# Substitutions in a Modelled Antibody Fv Facing the Kinase Subunit DhaL

The most distinctive feature of this site is an arginine late in the target chain, which lies opposite two acidic residues of the antibody's heavy chain. The target is the dihydroxyacetone kinase subunit DhaL from a *Sebaldella* species, possibly a single domain of it. The binder is an antibody Fv, a paired VH and VL. Every structure and outcome below was computed; nothing has been tested at the bench, so all effects on binding are predictions.

Target sequence: MNEINETFLELLEKISDAIIENESMLTELDRKIGDSDHGINMKRGFEAVKKEIDTYKDIPISDILTKCAMTLITNVGGASGPLYGTAFMKAGMELKGKSNEEVLQNEVLYEAFSAAVKGVKDRGKAEIGDKTMIDVLEPVMEEFGKFQNCKDKRQIMEHLEEVGREKLEYTKMIAAKKGRASYLGERSIGTEDPGACSSYIILKTIKDNLK

Starting design: VH: EVKLEESGGGLVQPGGSMKLSCAASGFDIELHEIDWVRQSPEKGLEWVAEINIIDNNAAIHYAESVKGRFTVSRDDSKSSVYLQMNSLRAEDTGIYYCSGEEQDYWGQGTLVTVSA VL: QVVLTQSPGIMSASPGEKVTITCSASSSVHSVYWFQQKPGTSPKLWIYSTGHWLSGVPARFRGSGSGTSYSLTISRMEAEDAATYYCQQKLGHIATFGGGTKLEIK

Binder residues carry the prefix H: (heavy chain) or L: (light chain), and residues without a prefix belong to the target. Numbering is sequential along each chain, not an antibody scheme.

The arginine is Arg180. In the starting model it formed salt bridges with H:Glu102 and H:Asp104 of CDR-H3. CDR-H2 covered a largely nonpolar helical surface around Met70, Ile73 and Met89, with Lys90 at its edge. The light chain lay over the loop from Gly34 to Asp37 and reached Tyr183. Each trial changed the current lead, which was replaced only when a variant was predicted to be better.

## Trial 1: H:Asn52 and H:Ile54

The substitutions, both in CDR-H2, were isoleucine in place of H:Asn52 and asparagine in place of H:Ile54. H:Asn52 had packed against Ile73 and hydrogen-bonded to Arg123, while H:Ile54 had rested on Ile73, Gly85, Thr86 and Met89. The pair was predicted to impair binding, and the starting design remained the current lead. H:Ile52 now met only Pro82. H:Asn54 kept Ile73 and hydrogen-bonded to Thr86 and Arg123, but a polar side chain probably suits this nonpolar surface less well.

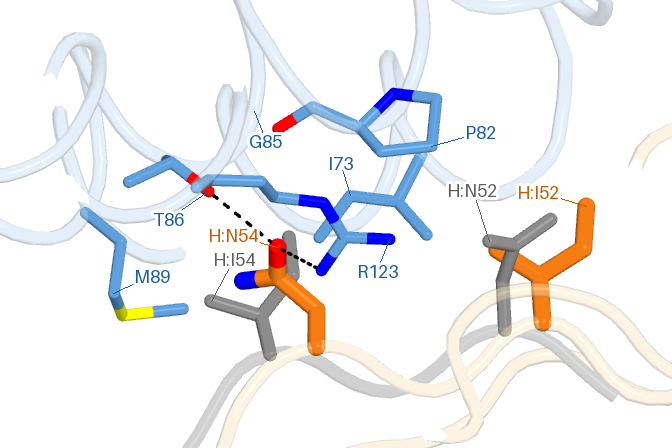
Close-up of isoleucine in place of H:Asn52 and asparagine in place of H:Ile54, with the old side chains in gray, the new ones in orange and target residues Ile73, Pro82, Gly85, Thr86, Met89 and Arg123 in blue. Throughout, dashed lines are the polar contacts of just the one model drawn; a bond that most other predictions lack is treated as absent in the text.

## Trial 2: H:Asn52, H:Ile53, H:Ile54 and L:His30

Tryptophan in place of H:Asn52, glutamate in place of H:Ile53 and alanine in place of H:Ile54 were combined with aspartate in place of L:His30 in CDR-L1. The backbone of H:Ile53 had hydrogen-bonded to Arg123, and L:His30 had packed against Ile40; the other two residues had the contacts described in trial 1. This set was predicted to impair binding strongly, and the current lead stood. The model gave no reliable placement, so new contacts could not be read. Alanine's small size may have left the surface under H:Ile54 poorly covered, but the four changes cannot be separated.

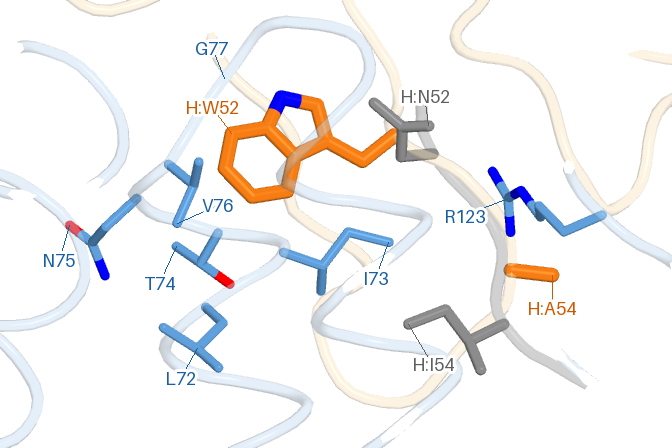
Close-up of alanine in place of H:Ile54 and tryptophan in place of H:Asn52, with the variant laid onto the earlier design's pose near Ile73, Thr74 and Arg123.

## Trial 3: L:Tyr48 and L:Leu91

The substitutions were arginine in place of L:Tyr48, a framework residue beside CDR-L2, and isoleucine in place of L:Leu91 in CDR-L3. The L:Tyr48 side chain had hydrogen-bonded to the backbone of Ile33 and Arg180 and packed on Gly34, Arg180 and Tyr183. L:Leu91 had only grazed Arg44. Together they were predicted to impair binding, so neither was kept. L:Arg48 gained a salt bridge with Asp35 but sat close to Arg180, and repulsion between the two positive charges may have outweighed that gain. L:Ile91 still only grazed Arg44.

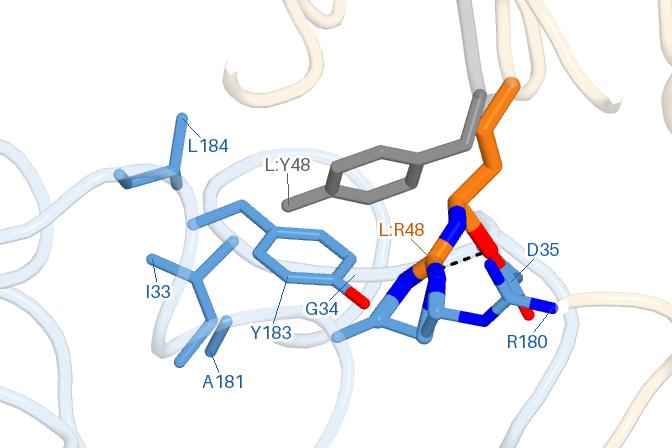
Close-up of arginine in place of L:Tyr48, near Gly34, Asp35, Arg180 and Tyr183.

## Trial 4: L:Tyr33 and L:Leu54

Histidine replaced L:Tyr33 in CDR-L1, and asparagine replaced L:Leu54 in CDR-L2. L:Tyr33 had packed on Asp35 and hydrogen-bonded to it, and L:Leu54 had packed on Tyr183. The pair was predicted to impair binding, and the current lead was unchanged. Both new residues still packed on the same target residues, but the hydrogen bond from position 33 to Asp35 was gone. That loss may have contributed.

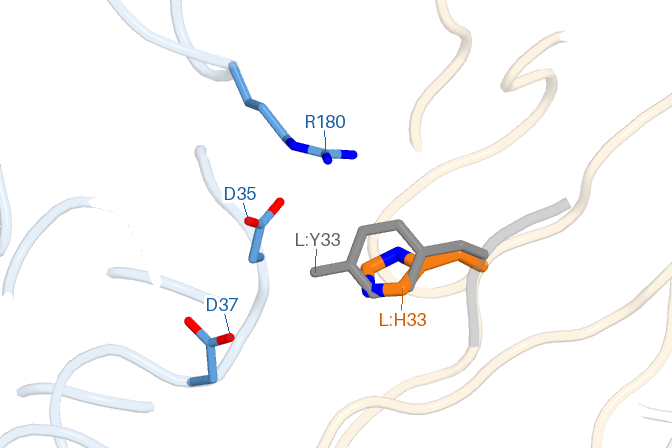
Close-up of histidine in place of L:Tyr33, near Asp35, Asp37 and Arg180.

## Trial 5: H:Ile34, L:Trp53, L:Ser55 and L:Leu91

Valine in place of H:Ile34 in CDR-H1 was joined by leucine in place of L:Trp53, threonine in place of L:Ser55 and tyrosine in place of L:Leu91. L:Trp53 had packed on Arg187, and L:Leu91 had grazed Arg44. H:Ile34 and L:Ser55 had made no lasting target contact. This combination was predicted to improve binding and became the current lead. L:Tyr91 now packed on Arg44, L:Leu53 touched Arg187 only lightly, and L:Thr55 brushed Tyr183. Tyrosine's larger aromatic side chain may cover Arg44 better than leucine, though no single change can be credited.

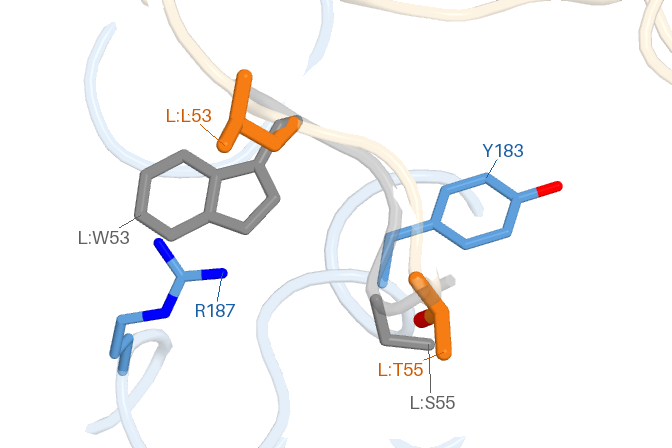
Close-up of leucine in place of L:Trp53 and threonine in place of L:Ser55, near Tyr183 and Arg187.

## Trial 6: H:Asn57, H:Glu102, H:Asp104 and L:Gly92

The four substitutions were tryptophan in place of H:Asn57, tryptophan in place of H:Glu102, leucine in place of H:Asp104 and glutamine in place of L:Gly92. H:Asn57 had packed on Met70. H:Glu102 and H:Asp104 had both formed salt bridges with Arg180, and H:Asp104 had also hydrogen-bonded to Tyr183. L:Gly92 had made only light contacts. The set was predicted to impair binding strongly, and the current lead held. No dependable pose emerged. Removing both negative charges opposite Arg180 is a likely contributor.

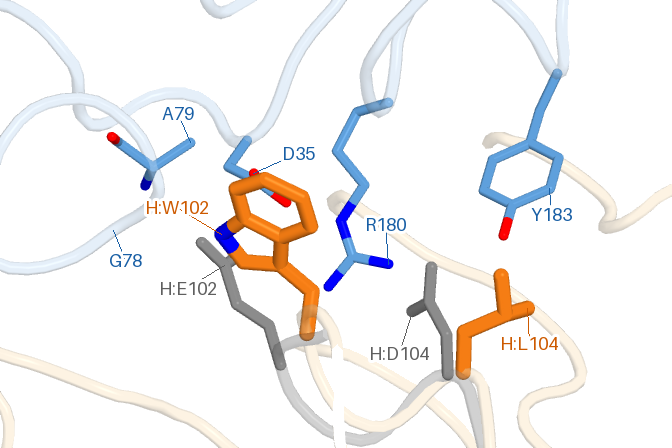
Close-up of tryptophan in place of H:Glu102 and leucine in place of H:Asp104, with the variant laid onto the earlier design's pose near Asp35, Arg180 and Tyr183.

## Trial 7: H:Ile54 and H:Asn57

Both substitutions fell in CDR-H2: valine in place of H:Ile54 and phenylalanine in place of H:Asn57. H:Ile54 had lain against Ile73, Gly85, Thr86 and Met89, and H:Asn57 against Met70. The pair was predicted to improve binding and was carried forward as the current lead. H:Val54 packed on Ile73, Pro82, Thr86 and Met89, while H:Phe57 covered both Met70 and Ile73. A large nonpolar ring probably suits those two residues better than asparagine's polar side chain.

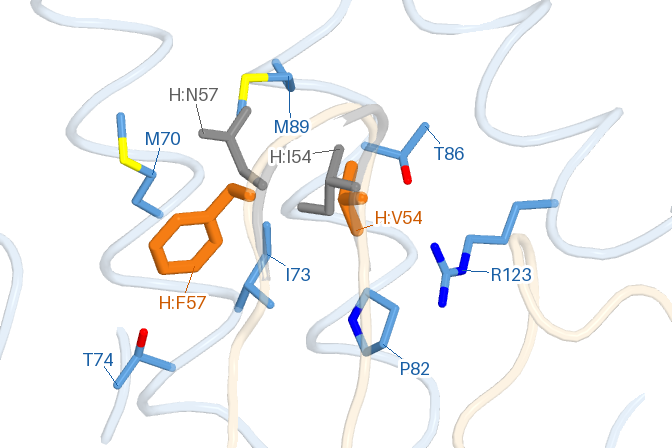
Close-up of valine in place of H:Ile54 and phenylalanine in place of H:Asn57, near Met70, Ile73, Pro82, Thr86 and Met89.

## Trial 8: H:His32, H:Ile53, L:Leu54 and L:Thr55

Tryptophan replaced H:His32 in CDR-H1, serine replaced H:Ile53, and valine replaced both L:Leu54 and L:Thr55. H:His32 had grazed Arg123, and the H:Ile53 backbone had hydrogen-bonded to it. L:Leu54 had packed on Tyr183, and the L:Thr55 side chain had hydrogen-bonded to that residue's backbone. Binding was predicted to be strongly impaired, and all four changes were dropped. The pose was too uncertain to show new contacts. Valine at position 55 cannot make threonine's side-chain hydrogen bond, which may be part of the cause.

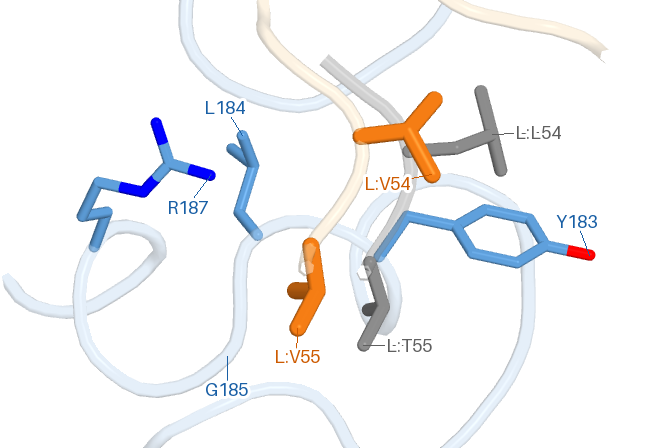
Close-up of valine in place of L:Thr55 and valine in place of L:Leu54, near Tyr183, Leu184 and Arg187.

## Trial 9: H:Val54 and L:Tyr91

Threonine in place of H:Val54 was paired with lysine in place of L:Tyr91. H:Val54 had packed on Ile73, Pro82, Thr86 and Met89, and L:Tyr91 had touched Ile40 and Arg44 lightly. The pair was predicted to impair binding, leaving the current lead in place. H:Thr54 kept Ile73 and hydrogen-bonded to Thr86 but no longer packed on Pro82 or Met89, whereas L:Lys91 had no steady contact. Lysine's positive charge is probably unwelcome near Arg44.

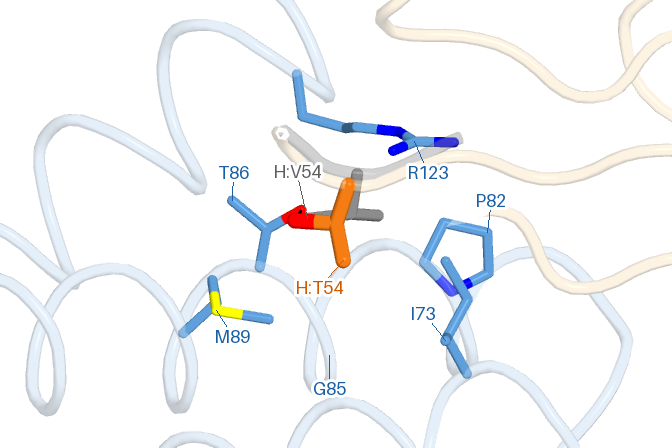
Close-up of threonine in place of H:Val54, near Ile73, Pro82, Thr86 and Met89.

## Trial 10: H:Asn52 and L:Ser31

The substitutions were phenylalanine in place of H:Asn52 and histidine in place of L:Ser31 in CDR-L1. In the current lead, H:Asn52 packed on Pro82 and hydrogen-bonded to Arg123, while L:Ser31 grazed Asp35 and Ser36. The pair was predicted to impair binding and was not kept. Both new residues actually made broader contact: H:Phe52 with Ile73, Pro82 and Arg123, and L:His31 with Asp35, Ser36 and Asp37. However, H:Val54 lost Pro82 and Thr86, perhaps because the bulky phenylalanine crowded it.

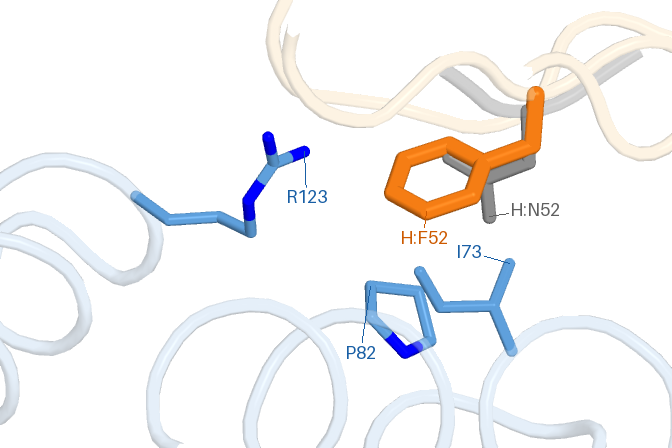
Close-up of phenylalanine in place of H:Asn52, near Ile73, Pro82 and Arg123.

## Trial 11: H:Asn52, H:Phe57, L:Tyr48 and L:His93

This trial combined leucine in place of H:Asn52, tryptophan in place of H:Phe57, methionine in place of L:Tyr48 and tyrosine in place of L:His93. H:Phe57 had packed on Met70 and Ile73, and the L:His93 side chain had hydrogen-bonded to the backbone of Thr74 and Gly77. H:Asn52 and L:Tyr48 had kept their earlier roles at Arg123 and Arg180. The set was predicted to impair binding, and the current lead persisted. H:Trp57, L:Met48 and L:Tyr93 still packed well, and H:Leu52 met Pro82. The light chain's hydrogen bonds from positions 48 and 93 had disappeared, a plausible part of the cause.

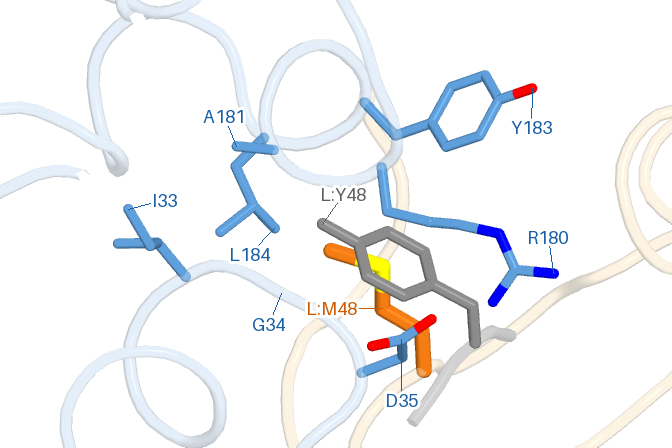
Close-up of methionine in place of L:Tyr48, near Gly34, Arg180, Tyr183 and Leu184.

## Trial 12: L:Ser31, L:Tyr48, L:Ser49 and L:Leu54

All four substitutions were in the light chain: valine in place of L:Ser31, asparagine in place of L:Tyr48, glutamate in place of L:Ser49 and alanine in place of L:Leu54. L:Ser49 had packed on Asp35 and hydrogen-bonded to Ser36 and the backbone of Gly34. L:Tyr48 and L:Leu54 had both packed on Tyr183, and L:Ser31 had made only light contact. The set was predicted to impair binding strongly, so the current lead remained. L:Asn48 kept only Arg180, L:Ala54 lost steady contact, and L:Val31 packed on Asp35. L:Glu49 placed another negative charge beside Asp35, which probably counted against it.

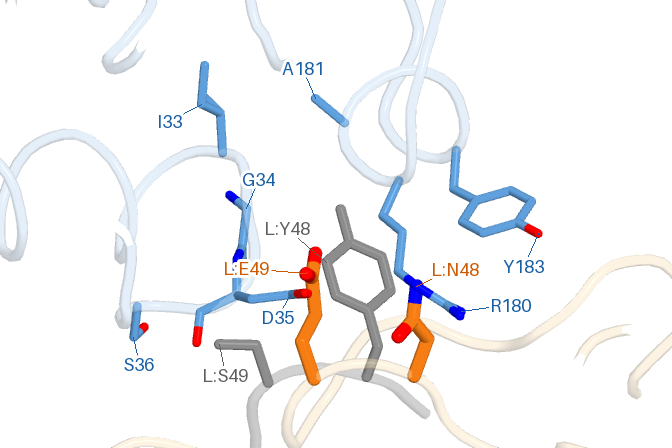
Close-up of asparagine in place of L:Tyr48 and glutamate in place of L:Ser49, near Gly34, Asp35, Ser36, Arg180 and Tyr183.

## Trial 13: H:Phe57, L:Ser49, L:Leu53 and L:Gly92

Leucine in place of H:Phe57 accompanied asparagine in place of L:Ser49, isoleucine in place of L:Leu53 and serine in place of L:Gly92. H:Phe57 had covered Met70 and Ile73, and L:Ser49 had engaged Gly34, Asp35 and Ser36. The other two had made only light contacts. Binding was predicted to be strongly impaired, and the set was discarded. Yet H:Leu57 kept both its partners and added Met89, and L:Asn49 gained a hydrogen bond to the backbone of Arg31. The contacts do not explain so large a drop.

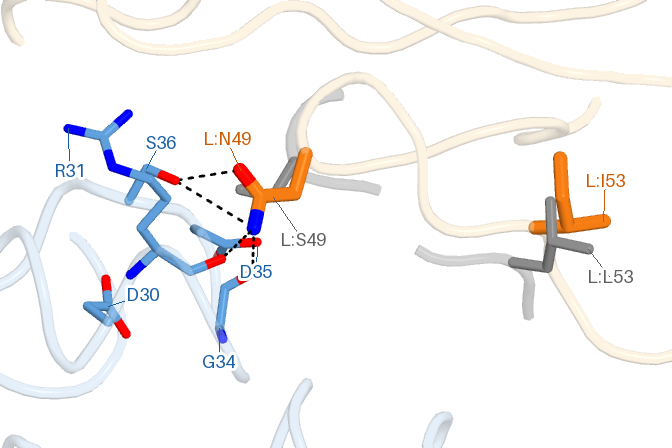
Close-up of asparagine in place of L:Ser49 and isoleucine in place of L:Leu53, near Arg31, Gly34, Asp35 and Ser36.

## Trial 14: H:Asn52 and H:Asp55

Valine in place of H:Asn52 was combined with glutamate in place of H:Asp55, both in CDR-H2. H:Asn52 had packed on Pro82 and hydrogen-bonded to Arg123, and H:Asp55 had packed on Met89 and formed a salt bridge with Lys90. The pair was predicted to improve binding and became the current lead. H:Val52 retained Pro82, H:Glu55 retained the salt bridge, and H:His32 now packed on Arg123. Glutamate preserved the negative charge that suits Lys90, but the contacts do not show which change brought the gain.

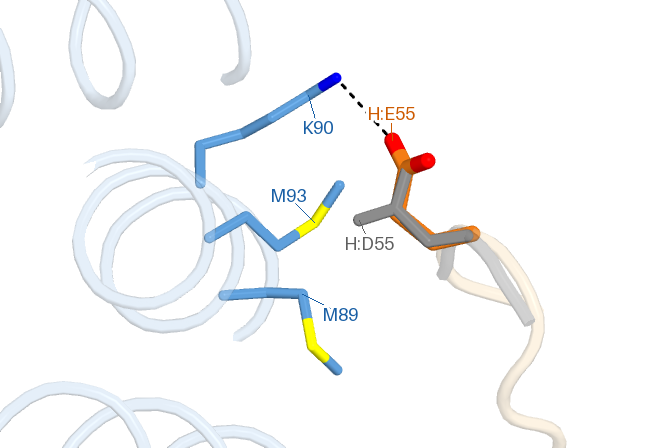
Close-up of glutamate in place of H:Asp55, near Met89, Lys90 and Met93.

## Trial 15: L:Tyr33 and L:Tyr48

Glutamate replaced L:Tyr33, and arginine replaced L:Tyr48. L:Tyr33 had hydrogen-bonded to Asp35 and packed on it, while L:Tyr48 had bridged Ile33, Gly34, Arg180 and Tyr183. The pair was predicted to impair binding, and the current lead was retained. L:Arg48 still packed on Arg180 and Tyr183. Each new residue, however, faced a target residue of its own charge, L:Glu33 near Asp35 and L:Arg48 near Arg180, and repulsion is the likely reason.

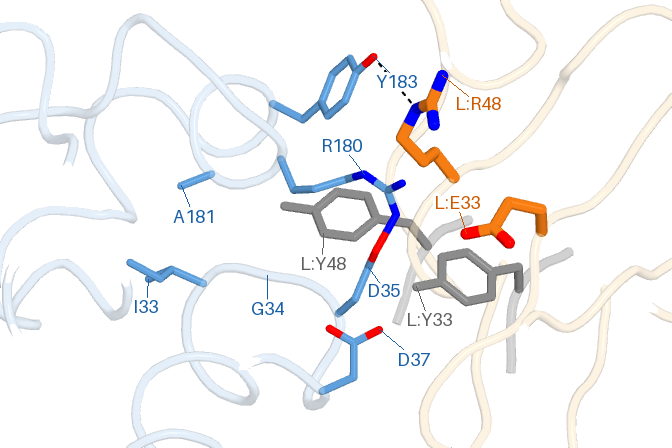
Close-up of arginine in place of L:Tyr48 and glutamate in place of L:Tyr33, near Asp35, Arg180 and Tyr183.

## Trial 16: L:His52 and L:Thr55

The substitutions, both in CDR-L2, were lysine in place of L:His52 and serine in place of L:Thr55. The L:His52 side chain had hydrogen-bonded to the backbone of Arg31 and Lys32 and packed on Leu184, and L:Thr55 had grazed Tyr183. The pair was predicted to leave binding essentially unchanged, and the current lead was kept. L:Lys52 lost the bond to Lys32 but held Arg31 and Leu184 and added Ile33, while L:Ser55 still grazed Tyr183. The similar contacts fit the neutral result.

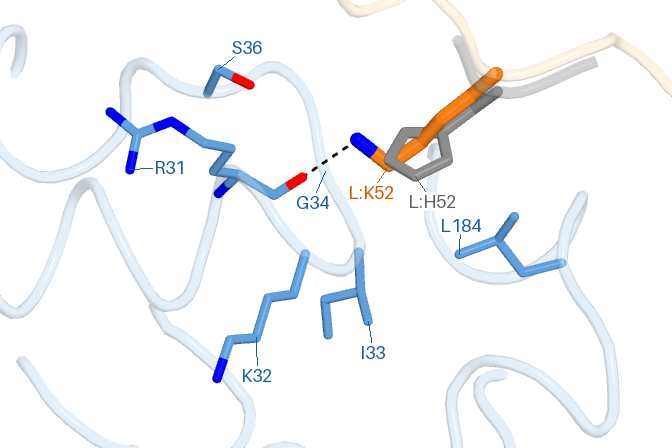
Close-up of lysine in place of L:His52, near Arg31, Lys32, Ile33 and Leu184.

## The final design

The best design overall was the lead established in trial 14, predicted to bind far better than the start. It carried valine at heavy-chain positions 34, 52 and 54, glutamate at 55 and phenylalanine at 57, with leucine at light-chain position 53, threonine at 55 and tyrosine at 91.

Final design: VH: EVKLEESGGGLVQPGGSMKLSCAASGFDIELHEVDWVRQSPEKGLEWVAEIVIVENFAAIHYAESVKGRFTVSRDDSKSSVYLQMNSLRAEDTGIYYCSGEEQDYWGQGTLVTVSA VL: QVVLTQSPGIMSASPGEKVTITCSASSSVHSVYWFQQKPGTSPKLWIYSTGHLLTGVPARFRGSGSGTSYSLTISRMEAEDAATYYCQQKYGHIATFGGGTKLEIK

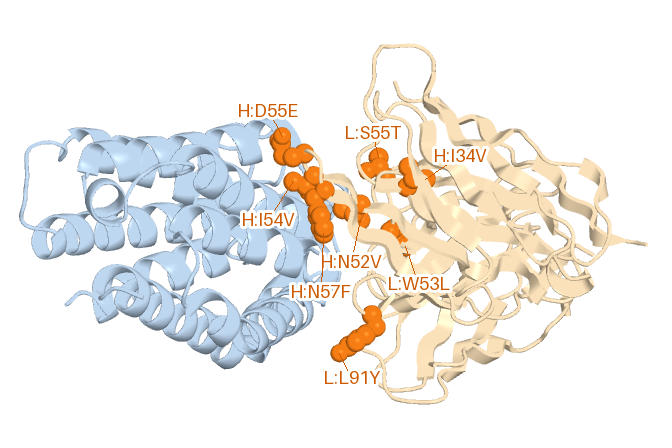
The whole final complex, with the target in pale blue, the binder in pale orange and the side chains that differ from the start shown as orange spheres.

## What this target wants from a binder

The predictions favored acidic residues opposite the target's basic ones: H:Glu102 and H:Asp104 at Arg180, and H:Glu55 at Lys90. The evidence at Arg180 came from one trial in which both acids were lost along with other changes.

Across the nonpolar helical surface, they favored a branched nonpolar side chain at heavy-chain position 54, where asparagine, threonine and alanine all appeared in weaker variants. Phenylalanine was favored at position 57 over asparagine, tryptophan and leucine. Valine served at position 52, whereas larger nonpolar residues there appeared only in weaker combinations.

On the light chain, the predictions favored keeping tyrosine at positions 33 and 48, since every replacement tried there belonged to a losing set. L:Ser49, L:Leu54 and L:His93 also looked best left alone, while L:His52 tolerated lysine. Tyrosine at position 91 accompanied a gain, and lysine there a loss.

What to avoid was clearest for charge: an added acid on the light chain beside Asp35, or an added base beside Arg180 or Arg44. Because every trial combined substitutions, these preferences remain provisional at the level of single positions.